# A nanobody against UPF0102 protein Clim_0016

The target, Clim_0016 from Chlorobium limicola: MDHDPHSLGRQGELLAAEYLAGKGYRIIVRNYRHRRNEIDIIAFDGRTLCFIEVKTRGSLEKGHPVESVTPQKQKEIIKAARSYLLTLENREPDCRFDVIAILADAMDNDRIRSFTIEHFIDAFWEETG

The starting nanobody (VHH): EVQLVESGGGLVQPGGSLRLSCAASGFTLSSYGMNWVRQAPGKGLEWIGSIMADGRIYYNPSLQSLVTISRDNSKNTLYLQMNSLRAEDTATYYCARHLIGRDLRPYWGQGTTVTVSS

Here is the predicted structure of the unmutated complex.
């Protein structure tokens, strides 16, 4: 299941976290959950609080990464972000939502053997209507 | 109160260039992150790029070679320079202030329409 250290999604999340730390992000929480909604990574990019969804794919796929996170998934991530923000008491940081795409180029017994990372900053926001 | 007013849109020929402006009032523009987004007819919103409060700029990789974001703090105005315009760049262009705190709703401008047509 998703707690298996060898699952594709779990591997992708670990790779994304390492990437972000290497870029100087300060990771605060991984796999934040509120009820049935989840945010894969919460981190600071300087003073900006980033809510990050990690998408792991097994092959090269064409398309716009922003569109790979459905409107329903975006709503779920936003709900979880609101719950996280309540834990910050009276702080109101600048916020954004990012997507990190992990493109697994090769697999070896369910482990990612090679990959490419794309980081889509400010990838989605709550629609106004 | 907080207002964002985009301007500079209009009709432009393919291959042309255009600079859009976003005049902010009711807040100091350089104290917040700002976005440019666009919506082509019949399509969803597409992120163009963002400028952080500290001045760092991030672009949609598919548009990075075509656009430049800048701001003039003395005029409280955000700019989007667009070059080598194509018919597919026809859209309404919006600026938005980053999400703040628990409200998580961006402040949007009214938009300015760019039409790229021969």

The site on the target spans helix residues R82, L85 and L86, strand residues D45, T48, C95 and R96, and loop residues G46, R47, E92 to D94, I121, D122 and W125 to T128. Numbering runs sequentially along each chain and follows no antibody scheme.

All structures and binding effects here are computed, and none is measured by experiment. Each candidate makes one replacement in the best design so far and is compared with it.

## The binder's CDR loops

Does R102->K in the binder's CDR3 make a difference?

The candidate is expected to bind about as well as the start, which stays the best design so far. Lysine keeps arginine's positive charge, but neither design has a reliable placement on the target, so their contacts cannot be compared.

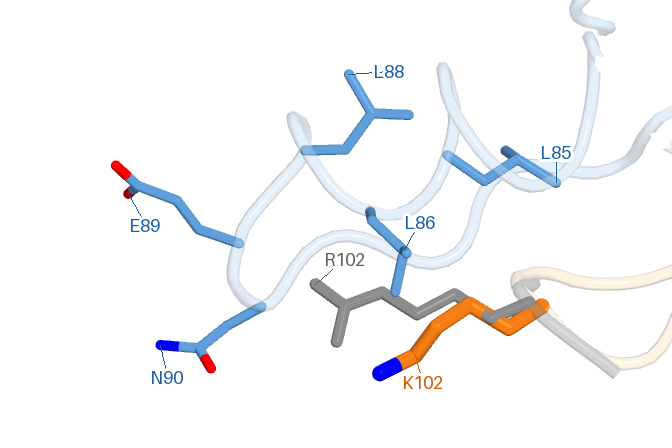
R102->K, with the old side chain in gray, the new one in orange, and target L85, L86, L88, E89 and N90 in blue. The close-ups each come from a single predicted structure, whose polar contacts are dashed; the text goes by what most predictions agree on, which may be fewer bonds.

What does G33->L do in CDR1?

It is expected to give a weaker binder. Leucine adds bulk and restricts the backbone where glycine leaves it free. Either could matter, though no dependable pose exists for either design to show it.

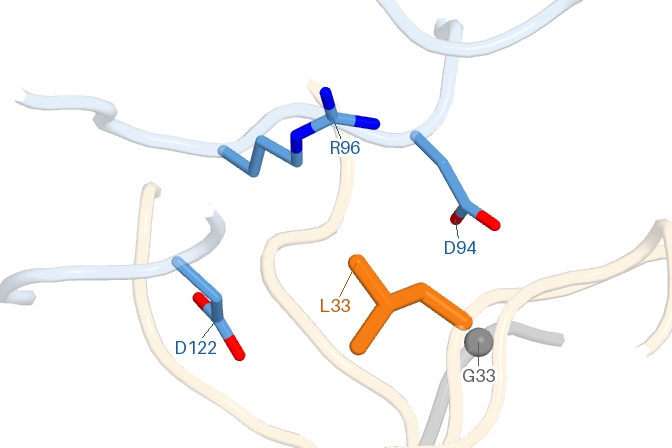
G33->L beside target D94, R96 and D122.

How does R56->T fare in CDR2?

A weaker binder is expected. A long, positive side chain gives way to a short, neutral one. Lost reach or charge is a possible cause, but both poses are too uncertain to identify a partner.

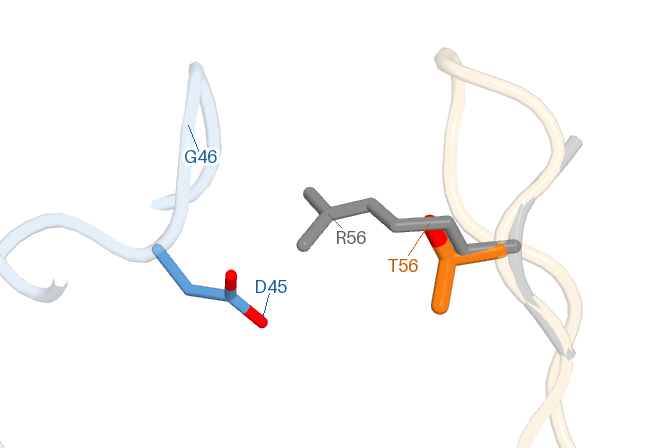
R56->T with target D45 and G46.

What follows from H98->V in CDR3?

This candidate is also expected to be a weaker binder. Valine lacks histidine's ring and its capacity for side-chain hydrogen bonds. With the placement unsettled before and after, contacts offer no explanation.

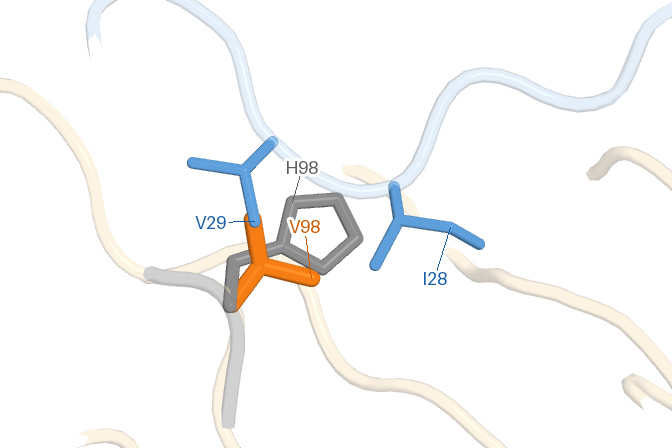
H98->V near target I28 and V29, with the old binder laid onto the new pose.

And Y58->L in CDR2?

The expectation is a weaker binder, so the start remains the best design so far. Leucine is hydrophobic but has neither the ring nor the hydroxyl of tyrosine. The poses are again too doubtful to say which loss matters.

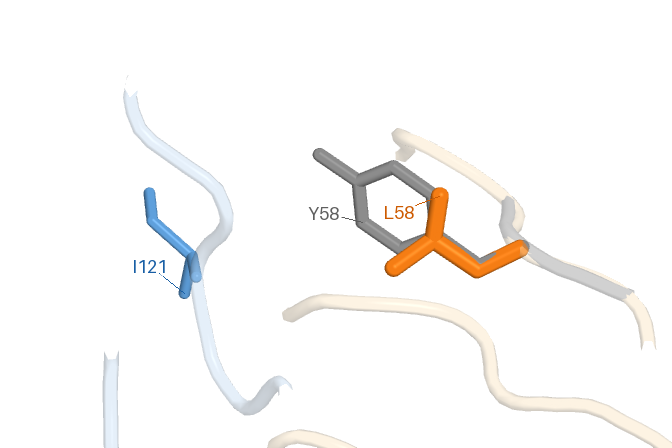
Y58->L near target I121, with the old binder laid onto the new pose.

## CDR3 along the target's helix and neighbouring loops

What happens with R105->G?

The candidate is expected to be a stronger binder and becomes the best design so far. The nanobody now has a credible placement, in which G105 lightly brushes target R82 and E126. Such faint contact suggests that the benefit comes from removing arginine, whose bulk and positive charge may sit poorly near target R82, or from giving the loop more freedom to bend.

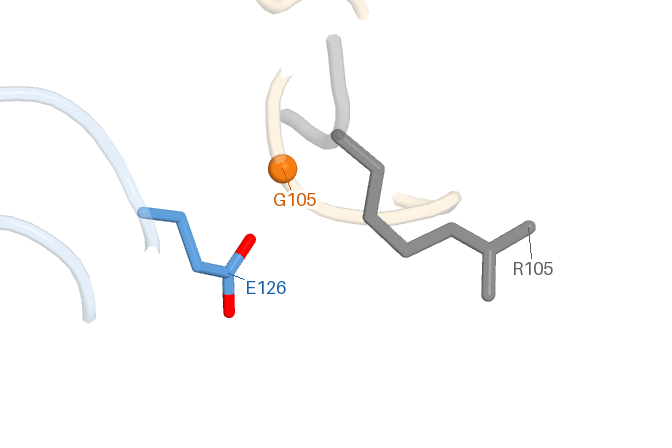
R105->G beside target E126.

With G105 in place, what does R102->Y do?

It is expected to make a weaker binder. Binder R102 rests against target L86, whereas the tyrosine candidate has no reliable placement. An aromatic ring might seem a natural partner for leucine, but arginine's flexibility or charge may suit this position better.

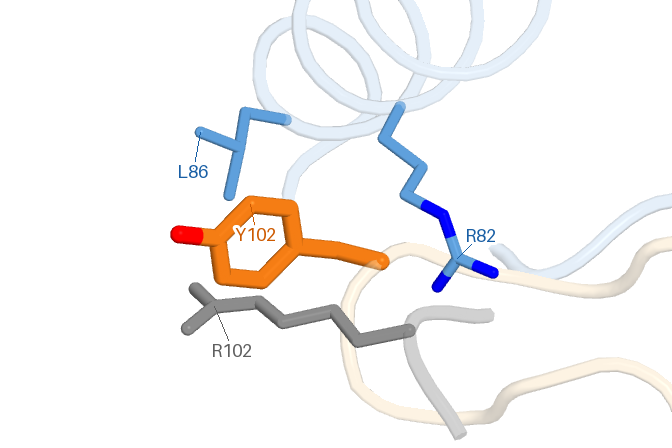
R102->Y with target R82 and L86.

How does I100->T compare?

A far stronger binder is expected, and T100 is carried forward alongside G105. Binder I100 only grazes target E92, P93 and C95, while T100 sits firmly against E92. Binder R102 also shifts from target L86 to E92. A smaller, polar side chain plausibly suits this acidic loop better than isoleucine, although the shift of R102 may contribute too.

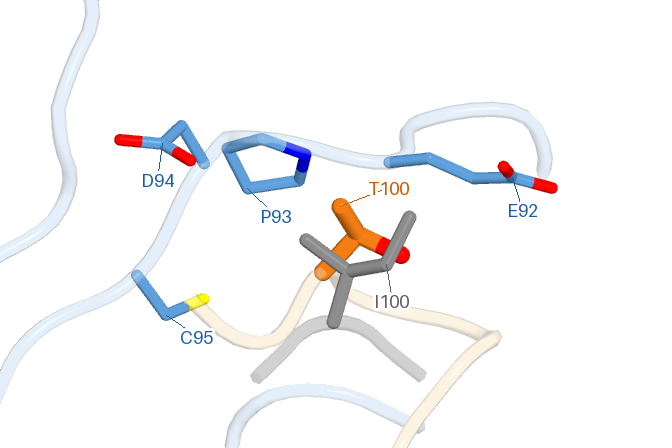
I100->T with target E92, P93, D94 and C95.

What does R102->K do now that T100 is present?

Expected binding is essentially unchanged, and arginine stays. The close contact of R102 with target E92 becomes a glancing one with lysine. Both are positive, so charge may count for more here than a snug fit.

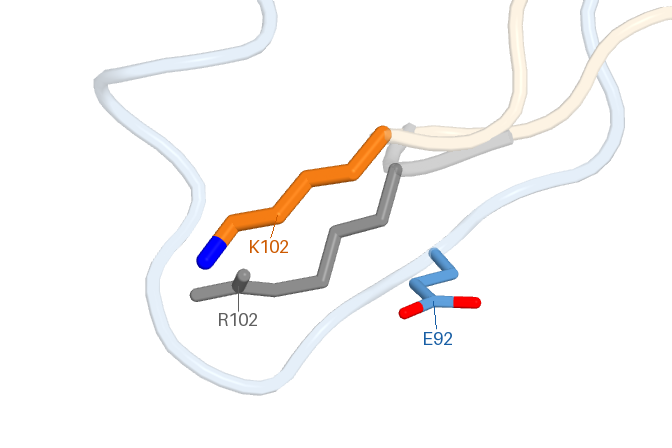
R102->K beside target E92.

What comes of H98->W?

This candidate is expected to be a far weaker binder. Binder H98 nestles against target D94, C95 and D122, hydrogen bonding to both aspartates and to the backbone of C95. With tryptophan, the nanobody can no longer be placed reliably. The larger ring probably cannot fit this polar niche or reproduce its bonds. Since the smaller valine also fares worse, excess size alone seems an incomplete explanation.

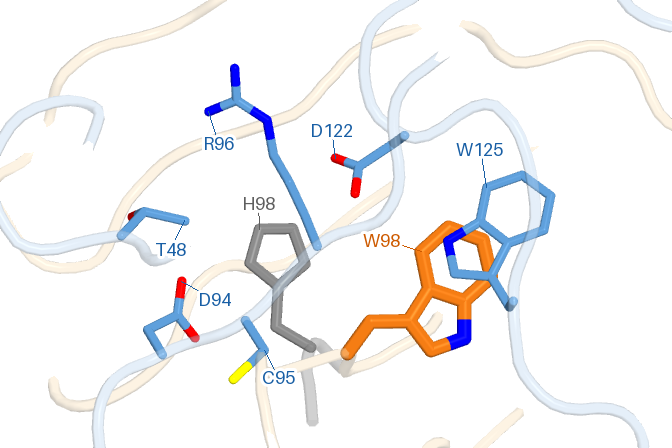
H98->W laid onto the earlier design's pose, among target T48, D94, C95, R96, D122 and W125.

How does G101->R turn out?

A weaker binder is the prediction. G101 makes a backbone-to-backbone hydrogen bond with target P93. Arginine instead lies against target L85 and bonds to the backbone of L88 and E89, while binder T100 loses its close contact with target E92. The new contacts apparently fail to repay the loosened hold on E92 and P93.

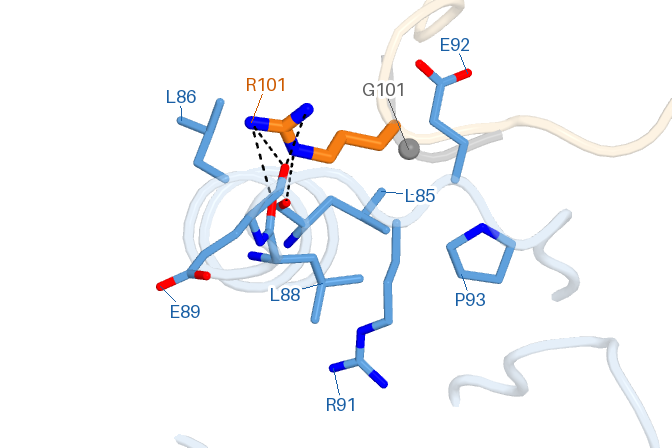
G101->R with target L85, L86, L88, E89, E92 and P93.

## CDR1 and CDR2 around target D45 and D122

What is the effect of Y58->H?

The candidate is expected to be a weaker binder. Both rings lie against target I121, but only tyrosine hydrogen bonds to target D45. Binder M52 also loses its packing against target T48, as does binder R56 against D45. Histidine is probably too short to replace the tyrosine hydroxyl, which may help seat the rest of CDR2.

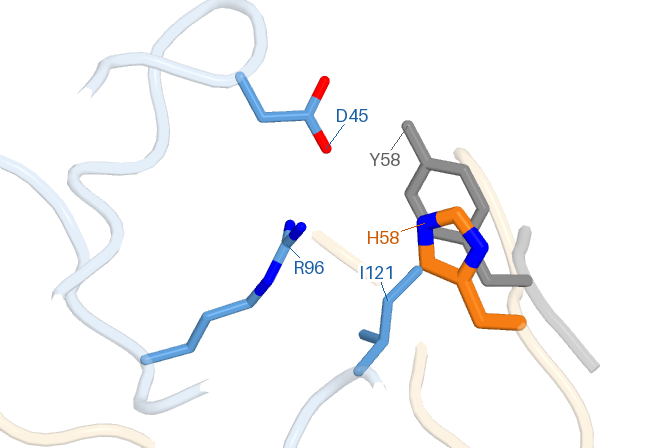
Y58->H with target D45, R96 and I121.

Where does N35->S lead?

It is expected to yield a weaker binder. N35 makes only slight contact with target D122, and serine forms a hydrogen bond to it. The contacts do not explain the decline, and an added hydrogen bond evidently guarantees no gain.

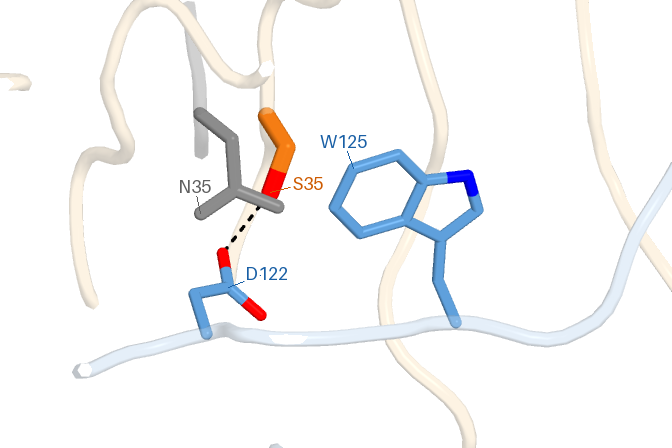
N35->S beside target D122 and W125.

What about N35->F at the same position?

The candidate is expected to be an about equally strong binder, so N35 is kept. Phenylalanine presses against target D122 and W125, and binder L99 gains packing against target C95, but binder T100 loses its fit with target E92. These gains and losses may cancel.

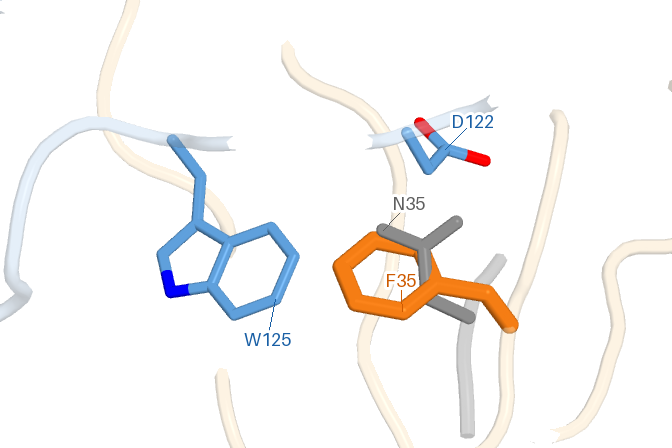
N35->F beside target D122 and W125.

How does the design respond to S50->P?

A far weaker binder is expected. Proline still touches target D122 but cannot make serine's hydrogen bond to it. Binder W47 loses its packing against target I121, and a new bond from binder N35 to D122 does not make up the difference. Besides removing a hydroxyl, proline may distort the binder strand that carries these contacts.

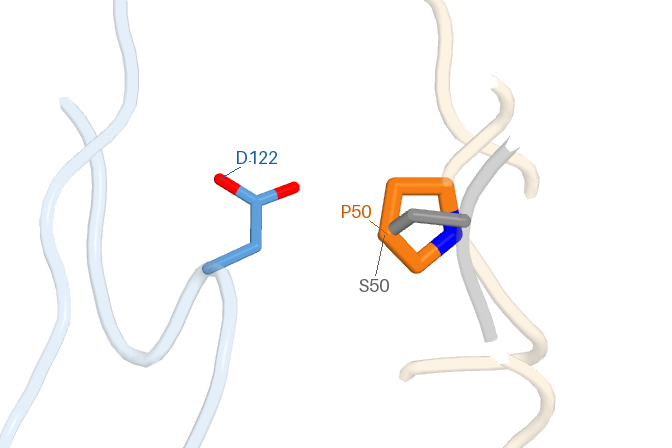
S50->P beside target D122.

## The binder's loops near target R82 and D94

What does L104->P do in CDR3?

The candidate is expected to be a stronger binder and takes over as the best design so far. Proline touches target R82 more lightly than leucine does, but binder L99 now settles against R82. Binder R102 returns to target L86 and bonds to its backbone, while both T100 and R102 give up their packing against target E92. Proline may help indirectly, by holding CDR3 in a shape that fits the helix.

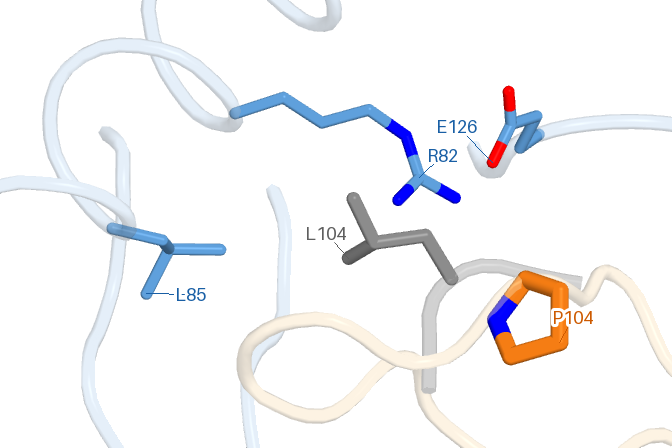
L104->P with target R82, L85 and E126.

With P104 in place, how does L99->Y fare?

It is expected to be a weaker binder. Tyrosine keeps leucine's contact with target L85 and its backbone bond to C95, trades packing against R82 for a hydrogen bond, and presses on C95, F97 and E126. Binder R102 gains packing and a salt bridge with target E92.

However, binder H98 and R102 lose their bonds to the target backbone at C95 and L86, respectively, and binder M52 loses its packing against target R96. The larger ring seems to win its contacts by disturbing more valuable ones.

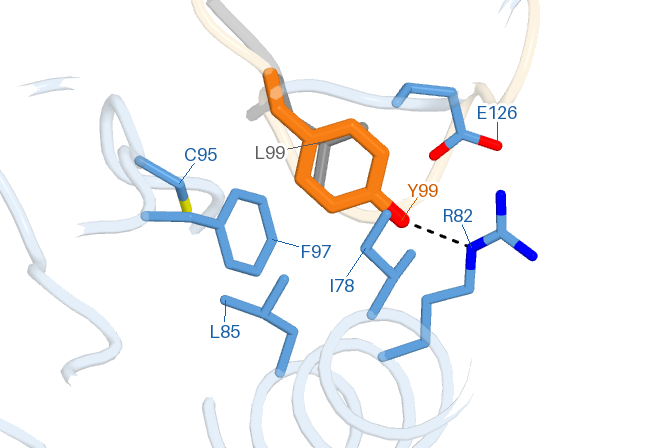
L99->Y among target I78, R82, L85, C95, F97 and E126.

What results from G33->H in CDR1?

The expectation is a far weaker binder. The backbone of G33 hydrogen bonds to target D94, and with histidine no trustworthy pose remains. Together with the leucine result, this suggests that the close approach to D94 leaves little room for a bulky side chain.

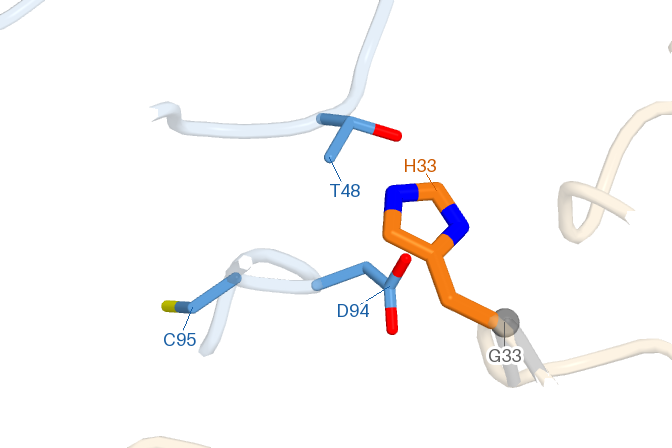
G33->H laid onto the earlier design's pose, near target T48, D94 and C95.

## The whole interface

Which design ranks highest overall?

The design carrying I100->T + L104->P + R105->G does. It is expected to be a far stronger binder than the start, and its interface is predicted with confidence.

Its sequence: EVQLVESGGGLVQPGGSLRLSCAASGFTLSSYGMNWVRQAPGKGLEWIGSIMADGRIYYNPSLQSLVTISRDNSKNTLYLQMNSLRAEDTATYYCARHLTGRDPGPYWGQGTTVTVSS

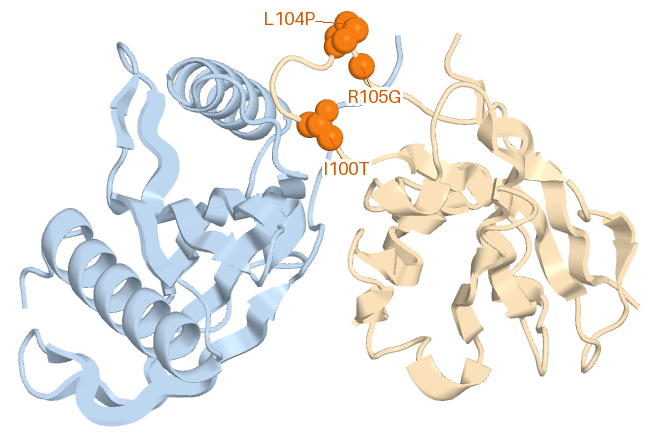
The final complex, with the target in pale blue, the binder in pale orange, and side chains that differ from the start as orange spheres.

What does this target want from a binder?

The predictions favor a closely fitted polar centre facing target D94 and D122: glycine at binder position 33, serine at 50 and histidine at 98. Beside it, target D45 takes a hydrogen bond from binder Y58 and a salt bridge from R56, which favors long side chains with polar or positive tips.

In CDR3, the predictions favor leucine at 99, which lies against the target helix and bonds through its backbone to C95, along with small, polar threonine at 100, glycine at 101 and a flexible, positive residue at 102. Proline at 104 and glycine at 105 appear to serve loop shape more than direct contact. Binder framework residues V37, L45, W47 and W108 form a hydrophobic cradle for target W125, and binder P106 lies along target E126 to T128, though no candidate tests these positions.

The predictions disfavor bulky residues at 33 and 101, proline at 50, shorter side chains at 56 and 58, valine or tryptophan at 98, tyrosine at 99 or 102, and arginine at 105. They favor preserving the hydrogen bonds around target D45, D94, C95 and D122 over adding contacts that disturb them.